A binder at this site on a DUF4326 domain-containing protein from Streptomyces had to handle two kinds of chemistry at once. A helix presented acidic side chains close to aromatic and other nonpolar ones, while the neighbouring loops mixed greasy residues with exposed amides. Covering such a surface means displacing water without stranding the polar groups.

The target sequence: MQRRRTKGWSAPLDAEDRKPTYVGRGTPFGNPWAVTRTTIGTGWAVQWAGHANQHKPSGVNDSIPANDQRDAHALAVEMYGTWVHAHPALLDRIRRDLVGRDLMCWCAEPLPCHVDTLLTLANPKEAS

The starting antibody Fv: VH: QVQLVQSGAEVKKPGASVKVSCKASGYTFTYYLIHWVRQAPGQGLEWMGRINFDIGIIKYAPRLQDRVTMTRDTSTSTVYMELSSLRSEDTAVYYCARGNPFRGPELDVWGQGTTVTVSS VL: DVVMTQSPLSLPVTLGQPASISCKSSQSLLDSNGNTFLNWFQQRPGQSPRRLIYKASNRASGVPDRFSGSGSGTDFTLKISRVEAEDVGVYYCMQNFSYPLTFGQGTRLEIK

Predicted complex (target, then binder):
Amino acid sequence: MQRRRTKGWSAPLDAEDRKPTYVGRGTPFGNPWAVTRTTIGTGWAVQWAGHANQHKPSGVNDSIPANDQRDAHALAVEMYGTWVHAHPALLDRIRRDLVGRDLMCWCAEPLPCHVDTLLTLANPKEAS
Amino acid sequence: QVQLVQSGAEVKKPGASVKVSCKASGYTFTYYLIHWVRQAPGQGLEWMGRINFDIGIIKYAPRLQDRVTMTRDTSTSTVYMELSSLRSEDTAVYYCARGNPFRGPELDVWGQGTTVTVSS
Amino acid sequence: DVVMTQSPLSLPVTLGQPASISCKSSQSLLDSNGNTFLNWFQQRPGQSPRRLIYKASNRASGVPDRFSGSGSGTDFTLKISRVEAEDVGVYYCMQNFSYPLTFGQGTRLEIK
């Protein structure tokens, strides 16, 4: 199985002639925690941005400050992992629907992205 | 009610390593970080790093990142902190403390502390 | 790193009198949603630290109401309205706005 990170529009098909699965915001697999710019502090934070039918976990802040852009993306990915771990139905859906698939989102390639979390969860113990 | 119970005191020589354990007793919930904080004799508190117990992601204090390793064992509800290349200035009480990855209340439960003495 | 500076470092107090401890951060601990990432801890002699205050002004569970926290931005205060004998110990402020987490130097409260 081949892991991919795909930006924007048309991407190559996999070995089984399938399109990559979009896993960004607006899908069940999207990260409800978004990297945002702020006018105070370091200029970077992670903000709850879940859909109306998603509920922010009880007892957590709406926004978490980050040290810089890369740290904000790493933090958002960590919060995504914790989110999925707390939602067994979502974890089951990841394992069922995303196994062996190329994944696509809008995240910039050098920055941490929840796509890597999804690839790991969908394909346990797979190398390369 | 959660308690953090740490391993016993250690005496080490310079250049050795020490591994301190921190076991959560009671029920461990999702959304917990385990932090490590040390206190040299007569000194203040120094944060060493933390591990996300649920998913194993770690942040180390930059001053210690080359010498500290944190691991966890989910089957025993235990976190480990290992400090290598020990020096006399690493003599301290080492605490584990519970935190929240979403930066809610931090360090709300503390272990009893583990005294590590580094002497020749 | 965010530097946390406490004053005074030593605070002798008469039983029953108020006490006040100042903490200053080298940068604002206020986020864009109005949360303040400042905490206060008490360490009694020979014991582990105990959380007193989180988010600058919220008392942790089980903390007596004679303890209160205030401030925002970079200037923070812990107050004890009537010092009791059990309040002897060292008090630390801590910021969790950014990693690494950093503590003030500590304020030793003693009964004179």

All the structures and binding effects here were computed rather than measured, so however plausible, they remain predictions. Binder residues carry HC or LC for heavy or light chain, and unprefixed residues belong to the target. Numbering is sequential along each chain. Each variant was compared with the template, meaning the best design up to that point.

## Variant 1: HC D54I

HC Asp54, in CDR-H2, only grazed His85 on the target's helix. If HC D54I was made, the prediction went, the antibody would bind better. The isoleucine rested against His85, probably offering the ring a nonpolar surface that a short, strongly hydrated carboxylate could not. This variant became the template.

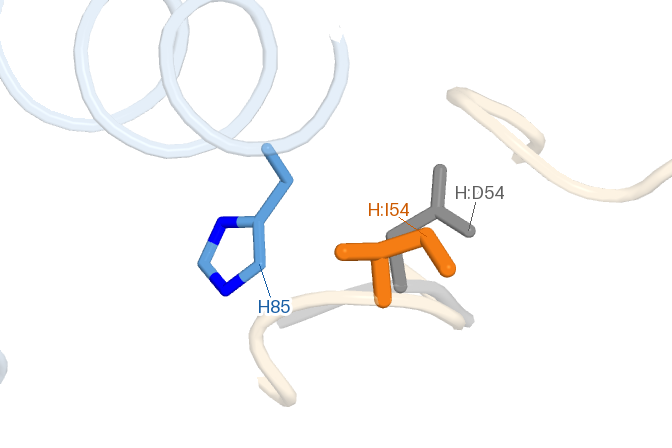
HC D54I beside His85, with the old side chain in gray, the new one in orange and the target in blue. Throughout, dashed lines are the polar contacts of just the one model drawn; the description keeps to bonds found in a majority of the models.

## Variant 2: HC F102W

HC F102W enlarged a CDR-H3 phenylalanine that sat among Trp33, Pro57, Val60, Met79 and Thr82 and shared a main-chain hydrogen bond with Asn61. In this mutant, predicted binding was preserved. Tryptophan kept those packing partners and reached Trp83, but lost the hydrogen bond, so gain and loss may have cancelled. The template kept phenylalanine.

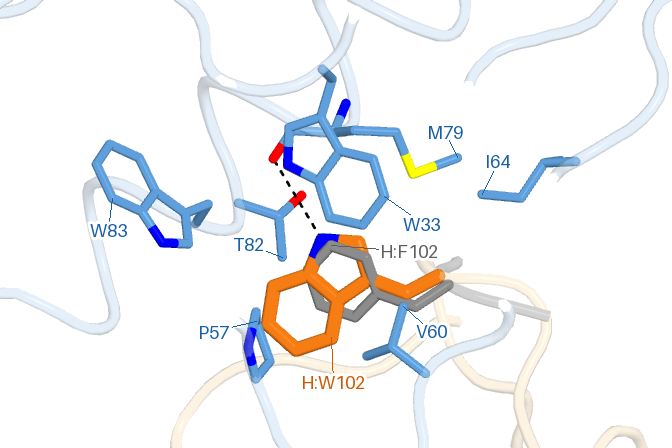
HC F102W among Trp33, Pro57, Val60, Met79, Thr82 and Trp83.

## Variant 3: HC F102Q

HC F102Q put a polar amide where the same ring met its largely nonpolar neighbours. Computed binding after the swap was sharply reduced. Glutamine still touched Trp33, Val60 and Met79, added Ile64 and bonded to Asn61 through its backbone, but let go of Pro57 and Thr82. A flexible amide likely filled this hollow poorly and was costly to strip of water.

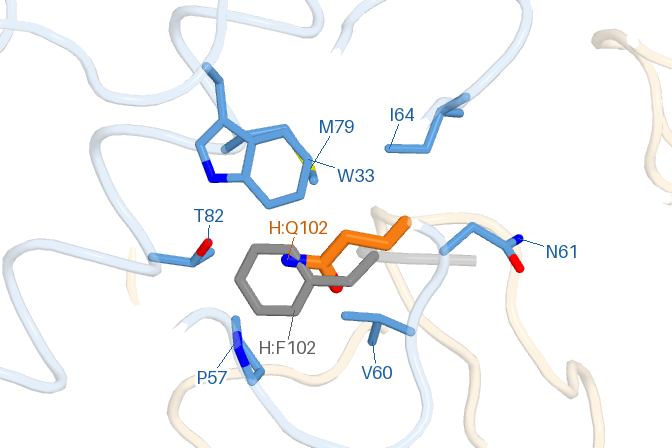
HC F102Q with Trp33, Val60, Asn61, Ile64 and Met79.

## Variant 4: HC F102Y

HC F102Y added a hydroxyl to the ring lying between Trp33, Val60 and Met79. With this swap, the antibody was expected to bind about equally well. Tyrosine traded Met79 for Trp83, hydrogen-bonded to that residue's backbone and retained the Asn61 link. The ring seemed to matter more than the extra bond, and the template stood.

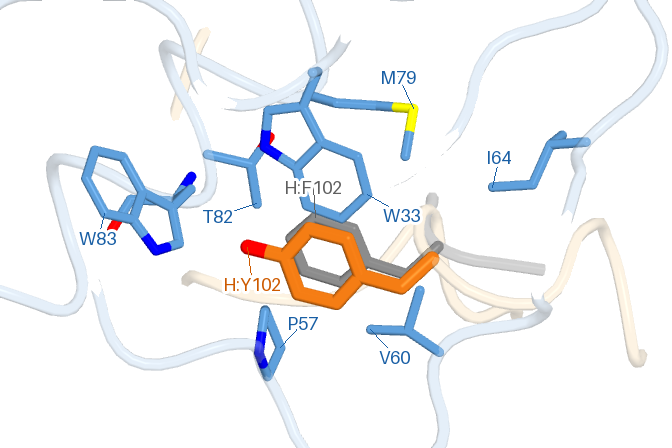
HC F102Y with Trp33, Pro57, Val60, Thr82 and Trp83.

## Variant 5: LC F37Y

LC F37Y altered a CDR-L1 phenylalanine that leaned on Pro65 in a target loop. The mutant's modelled binding held level. Tyrosine stayed on Pro65 and formed hydrogen bonds to Asn61 and the Ser63 backbone. These may simply have replaced bonds to water, and the swap was not kept.

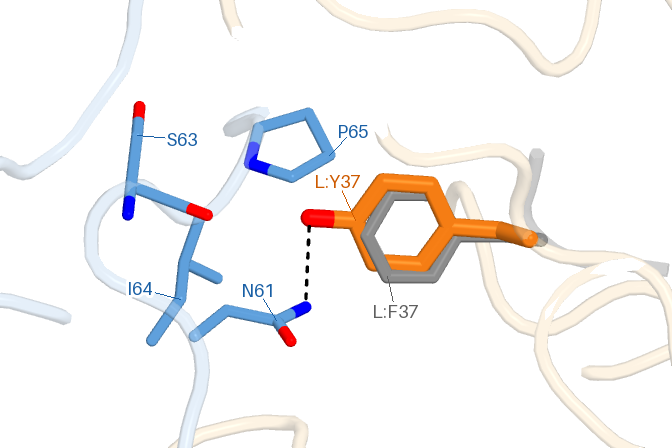
LC F37Y near Asn61, Ser63, Ile64 and Pro65.

## Variant 6: HC R50Y

HC R50Y replaced the CDR-H2 arginine that formed a salt bridge with Glu78 on the helix. Binding afterwards was predicted to be far weaker. Tyrosine lay against Glu78 and hydrogen-bonded to it, but a neutral donor was apparently a poor substitute for arginine's charged group.

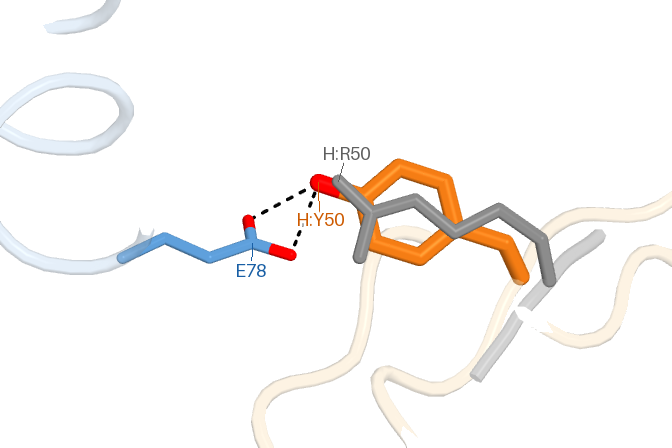
HC R50Y facing Glu78.

## Variant 7: HC N52E

HC Asn52, also in CDR-H2, hydrogen-bonded to both Glu78 and Thr82. If HC N52E was made, the antibody was expected to bind far worse. The variant could not be placed reliably on the target, so its contacts were unknown. Glutamate would plausibly repel Glu78, and its side chain cannot donate hydrogen bonds as asparagine's does.

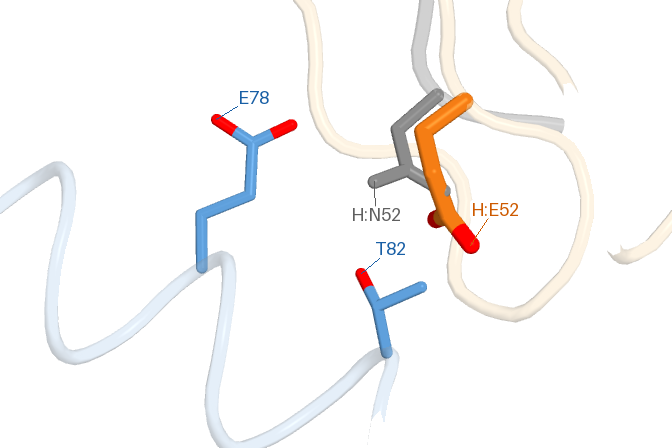
HC N52E laid onto the template's pose, beside Glu78 and Thr82.

## Variant 8: HC R50K

HC R50K exchanged the arginine paired with Glu78 for another cation. In this mutant, computed binding was greatly diminished. Lysine still made the salt bridge, so the contacts did not explain the drop. Taken with the tyrosine result, it suggested a need for arginine's reach or its flat, multi-donor guanidinium group.

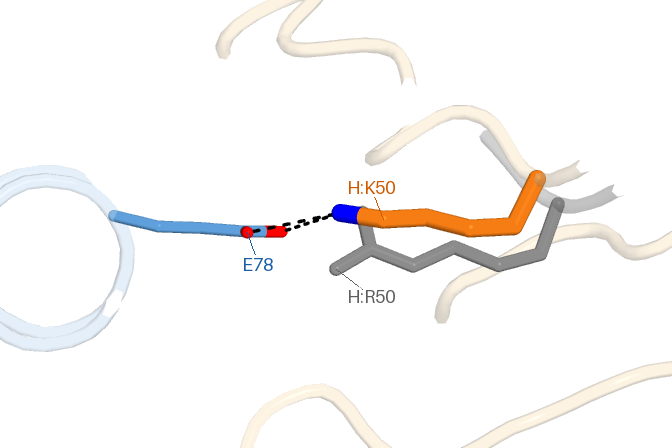
HC R50K next to Glu78.

## Variant 9: LC S98V

LC Ser98, in CDR-L3, made only glancing contact with Asn67. Predicted binding after LC S98V was improved. Valine settled against Asn67, and its branched side chain probably fitted that loop more snugly. Elsewhere, LC Phe97 gained contact with Gly41, and HC Arg103 shifted from Ile64 to Gly59, hydrogen-bonding to its backbone. This variant, which also carried HC D54I, became the template.

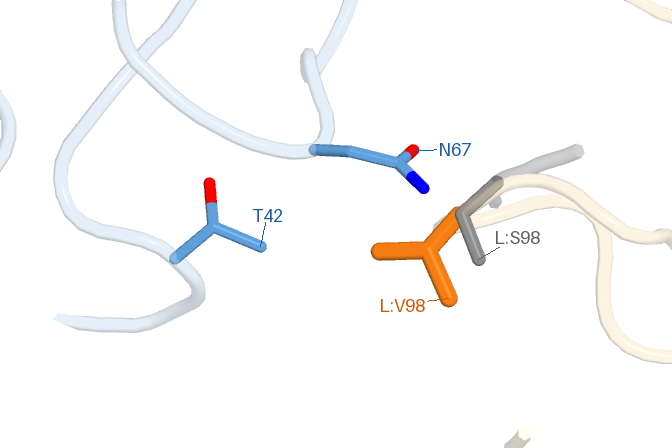
LC S98V with Thr42 and Asn67.

## Variant 10: LC K55T

LC Lys55, in CDR-L2, donated a hydrogen bond to Asn61. With LC K55T, the antibody was predicted to bind worse. Threonine found no lasting contact with the target, and the bonds from HC Phe102 to Asn61 and HC Arg103 to Gly59 also disappeared. The long lysine may have helped hold this loop against CDR-H3.

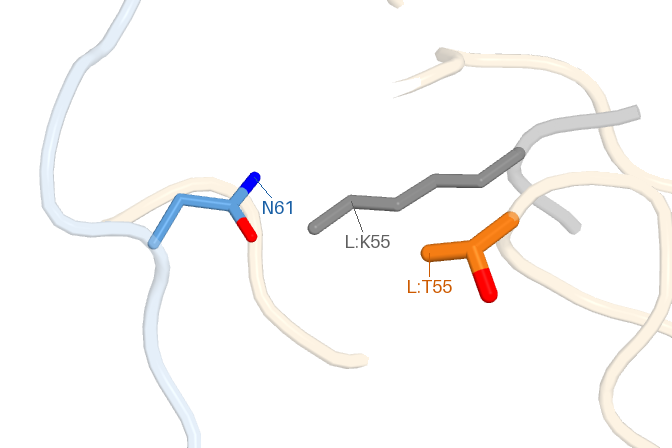
LC K55T near Asn61.

## Variant 11: HC F102N

HC F102N shrank the phenylalanine that, in this template, nestled among Trp33, Pro57, Val60, Thr82 and Trp83. The mutant's modelled binding was diminished. Asparagine packed against only Val60 and Ile64, though its backbone still bonded to Asn61. As with glutamine, an amide seemed unable to replace a broad aromatic face.

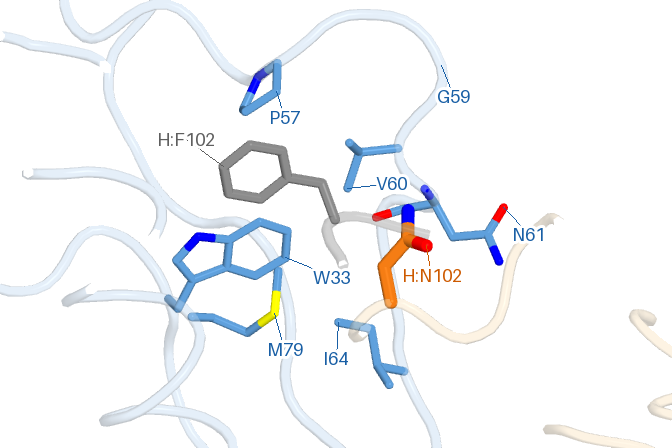
HC F102N with Trp33, Pro57, Val60, Asn61 and Ile64.

## Variant 12: HC K59F

HC Lys59, in CDR-H2, formed a salt bridge with Asp71. Computed binding after HC K59F was reduced. Phenylalanine hardly reached Asp71 and had no charge to offer it, so the missing ion pair was the likely cause.

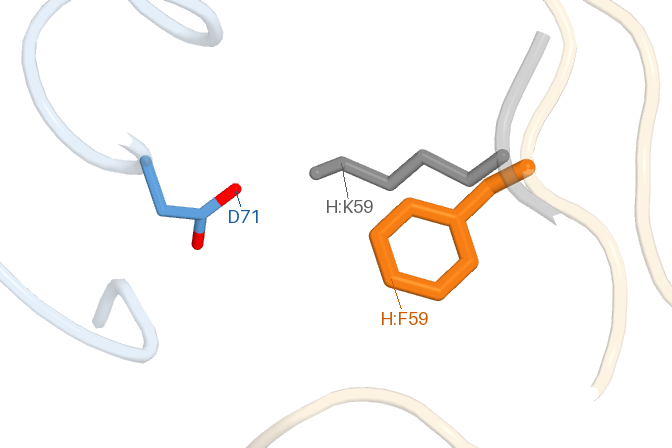
HC K59F beside Asp71.

## Variant 13: HC I55T

HC Ile55, in CDR-H2, lay across Glu78 and Gly81. If HC I55T was made, the antibody was expected to bind about as well as before. Threonine held on to Gly81 alone, suggesting that this position's contact with Glu78 contributed little. The template kept isoleucine.

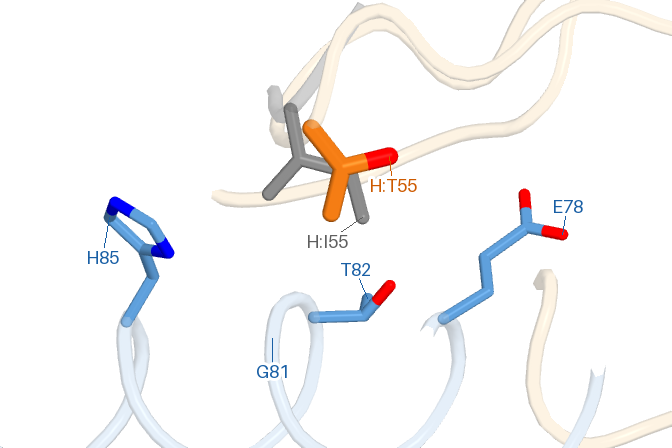
HC I55T with Glu78, Gly81, Thr82 and His85.

## Variant 14: LC L30W

LC L30W enlarged a CDR-L1 leucine that touched Ile40. In this mutant, predicted binding was preserved. Tryptophan met Ile40 and nothing new, so its extra bulk apparently went unused, and leucine stayed.

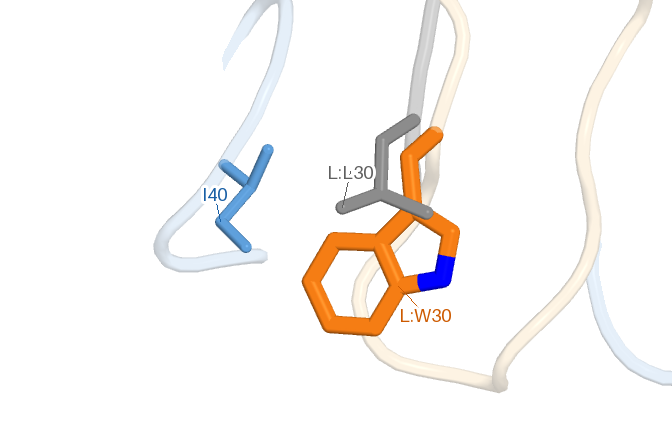
LC L30W against Ile40.

## Variant 15: HC I54V

HC I54V trimmed a carbon from the CDR-H2 isoleucine, which now contacted Thr82 and His85. Modelled binding after the swap was essentially unchanged. Valine lost Thr82 but still covered His85, consistent with nonpolar contact on that ring being the useful feature. The template was retained.

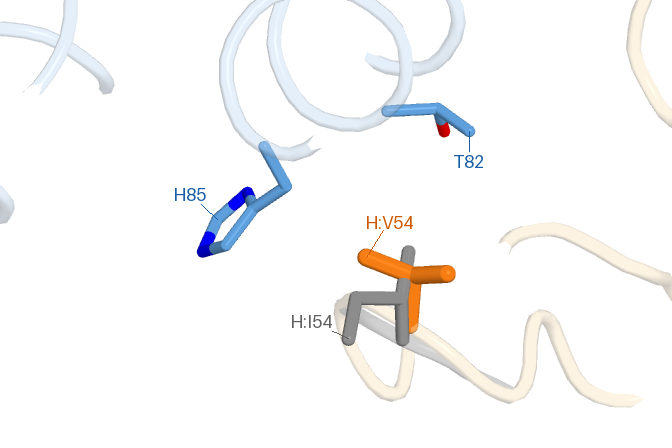
HC I54V beside Thr82 and His85.

## What this target wants

The best design combined HC D54I and LC S98V, and was predicted to bind far better than the starting antibody.

Its sequence: VH: QVQLVQSGAEVKKPGASVKVSCKASGYTFTYYLIHWVRQAPGQGLEWMGRINFIIGIIKYAPRLQDRVTMTRDTSTSTVYMELSSLRSEDTAVYYCARGNPFRGPELDVWGQGTTVTVSS VL: DVVMTQSPLSLPVTLGQPASISCKSSQSLLDSNGNTFLNWFQQRPGQSPRRLIYKASNRASGVPDRFSGSGSGTDFTLKISRVEAEDVGVYYCMQNFVYPLTFGQGTRLEIK

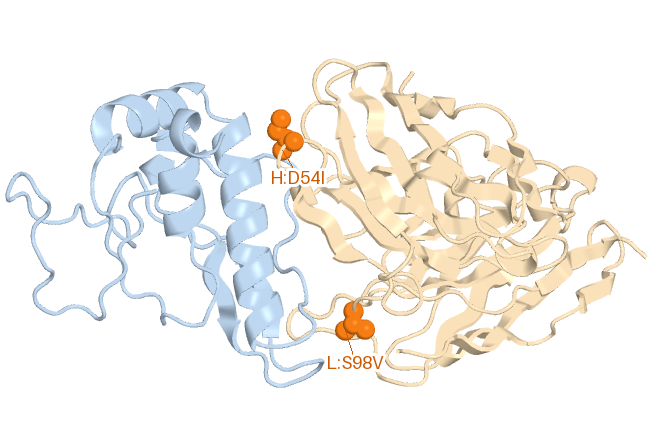
The whole final complex, with the target in pale blue, the binder in pale orange and the side chains from HC D54I and LC S98V as orange spheres.

The predictions favored an aromatic ring at HC 102, whether phenylalanine, tyrosine or tryptophan, set among Trp33, Pro57, Val60 and Thr82. Along the helix they favored specific polar partners: HC Arg50 for Glu78, HC Asn52 for Glu78 and Thr82, and HC Lys59 for Asp71. On the loop, they favored LC Lys55 reaching Asn61. The gains came from branched nonpolar side chains where contact had been marginal, with isoleucine or valine at HC 54 against His85 and valine at LC 98 against Asn67.

They disfavored amides at HC 102, an acid at HC 52, giving up the lysine contacts to Asp71 or Asn61, and even the conservative change to lysine at HC 50. Larger rings and added hydroxyls at positions that already packed well were tolerated, but brought no predicted gain.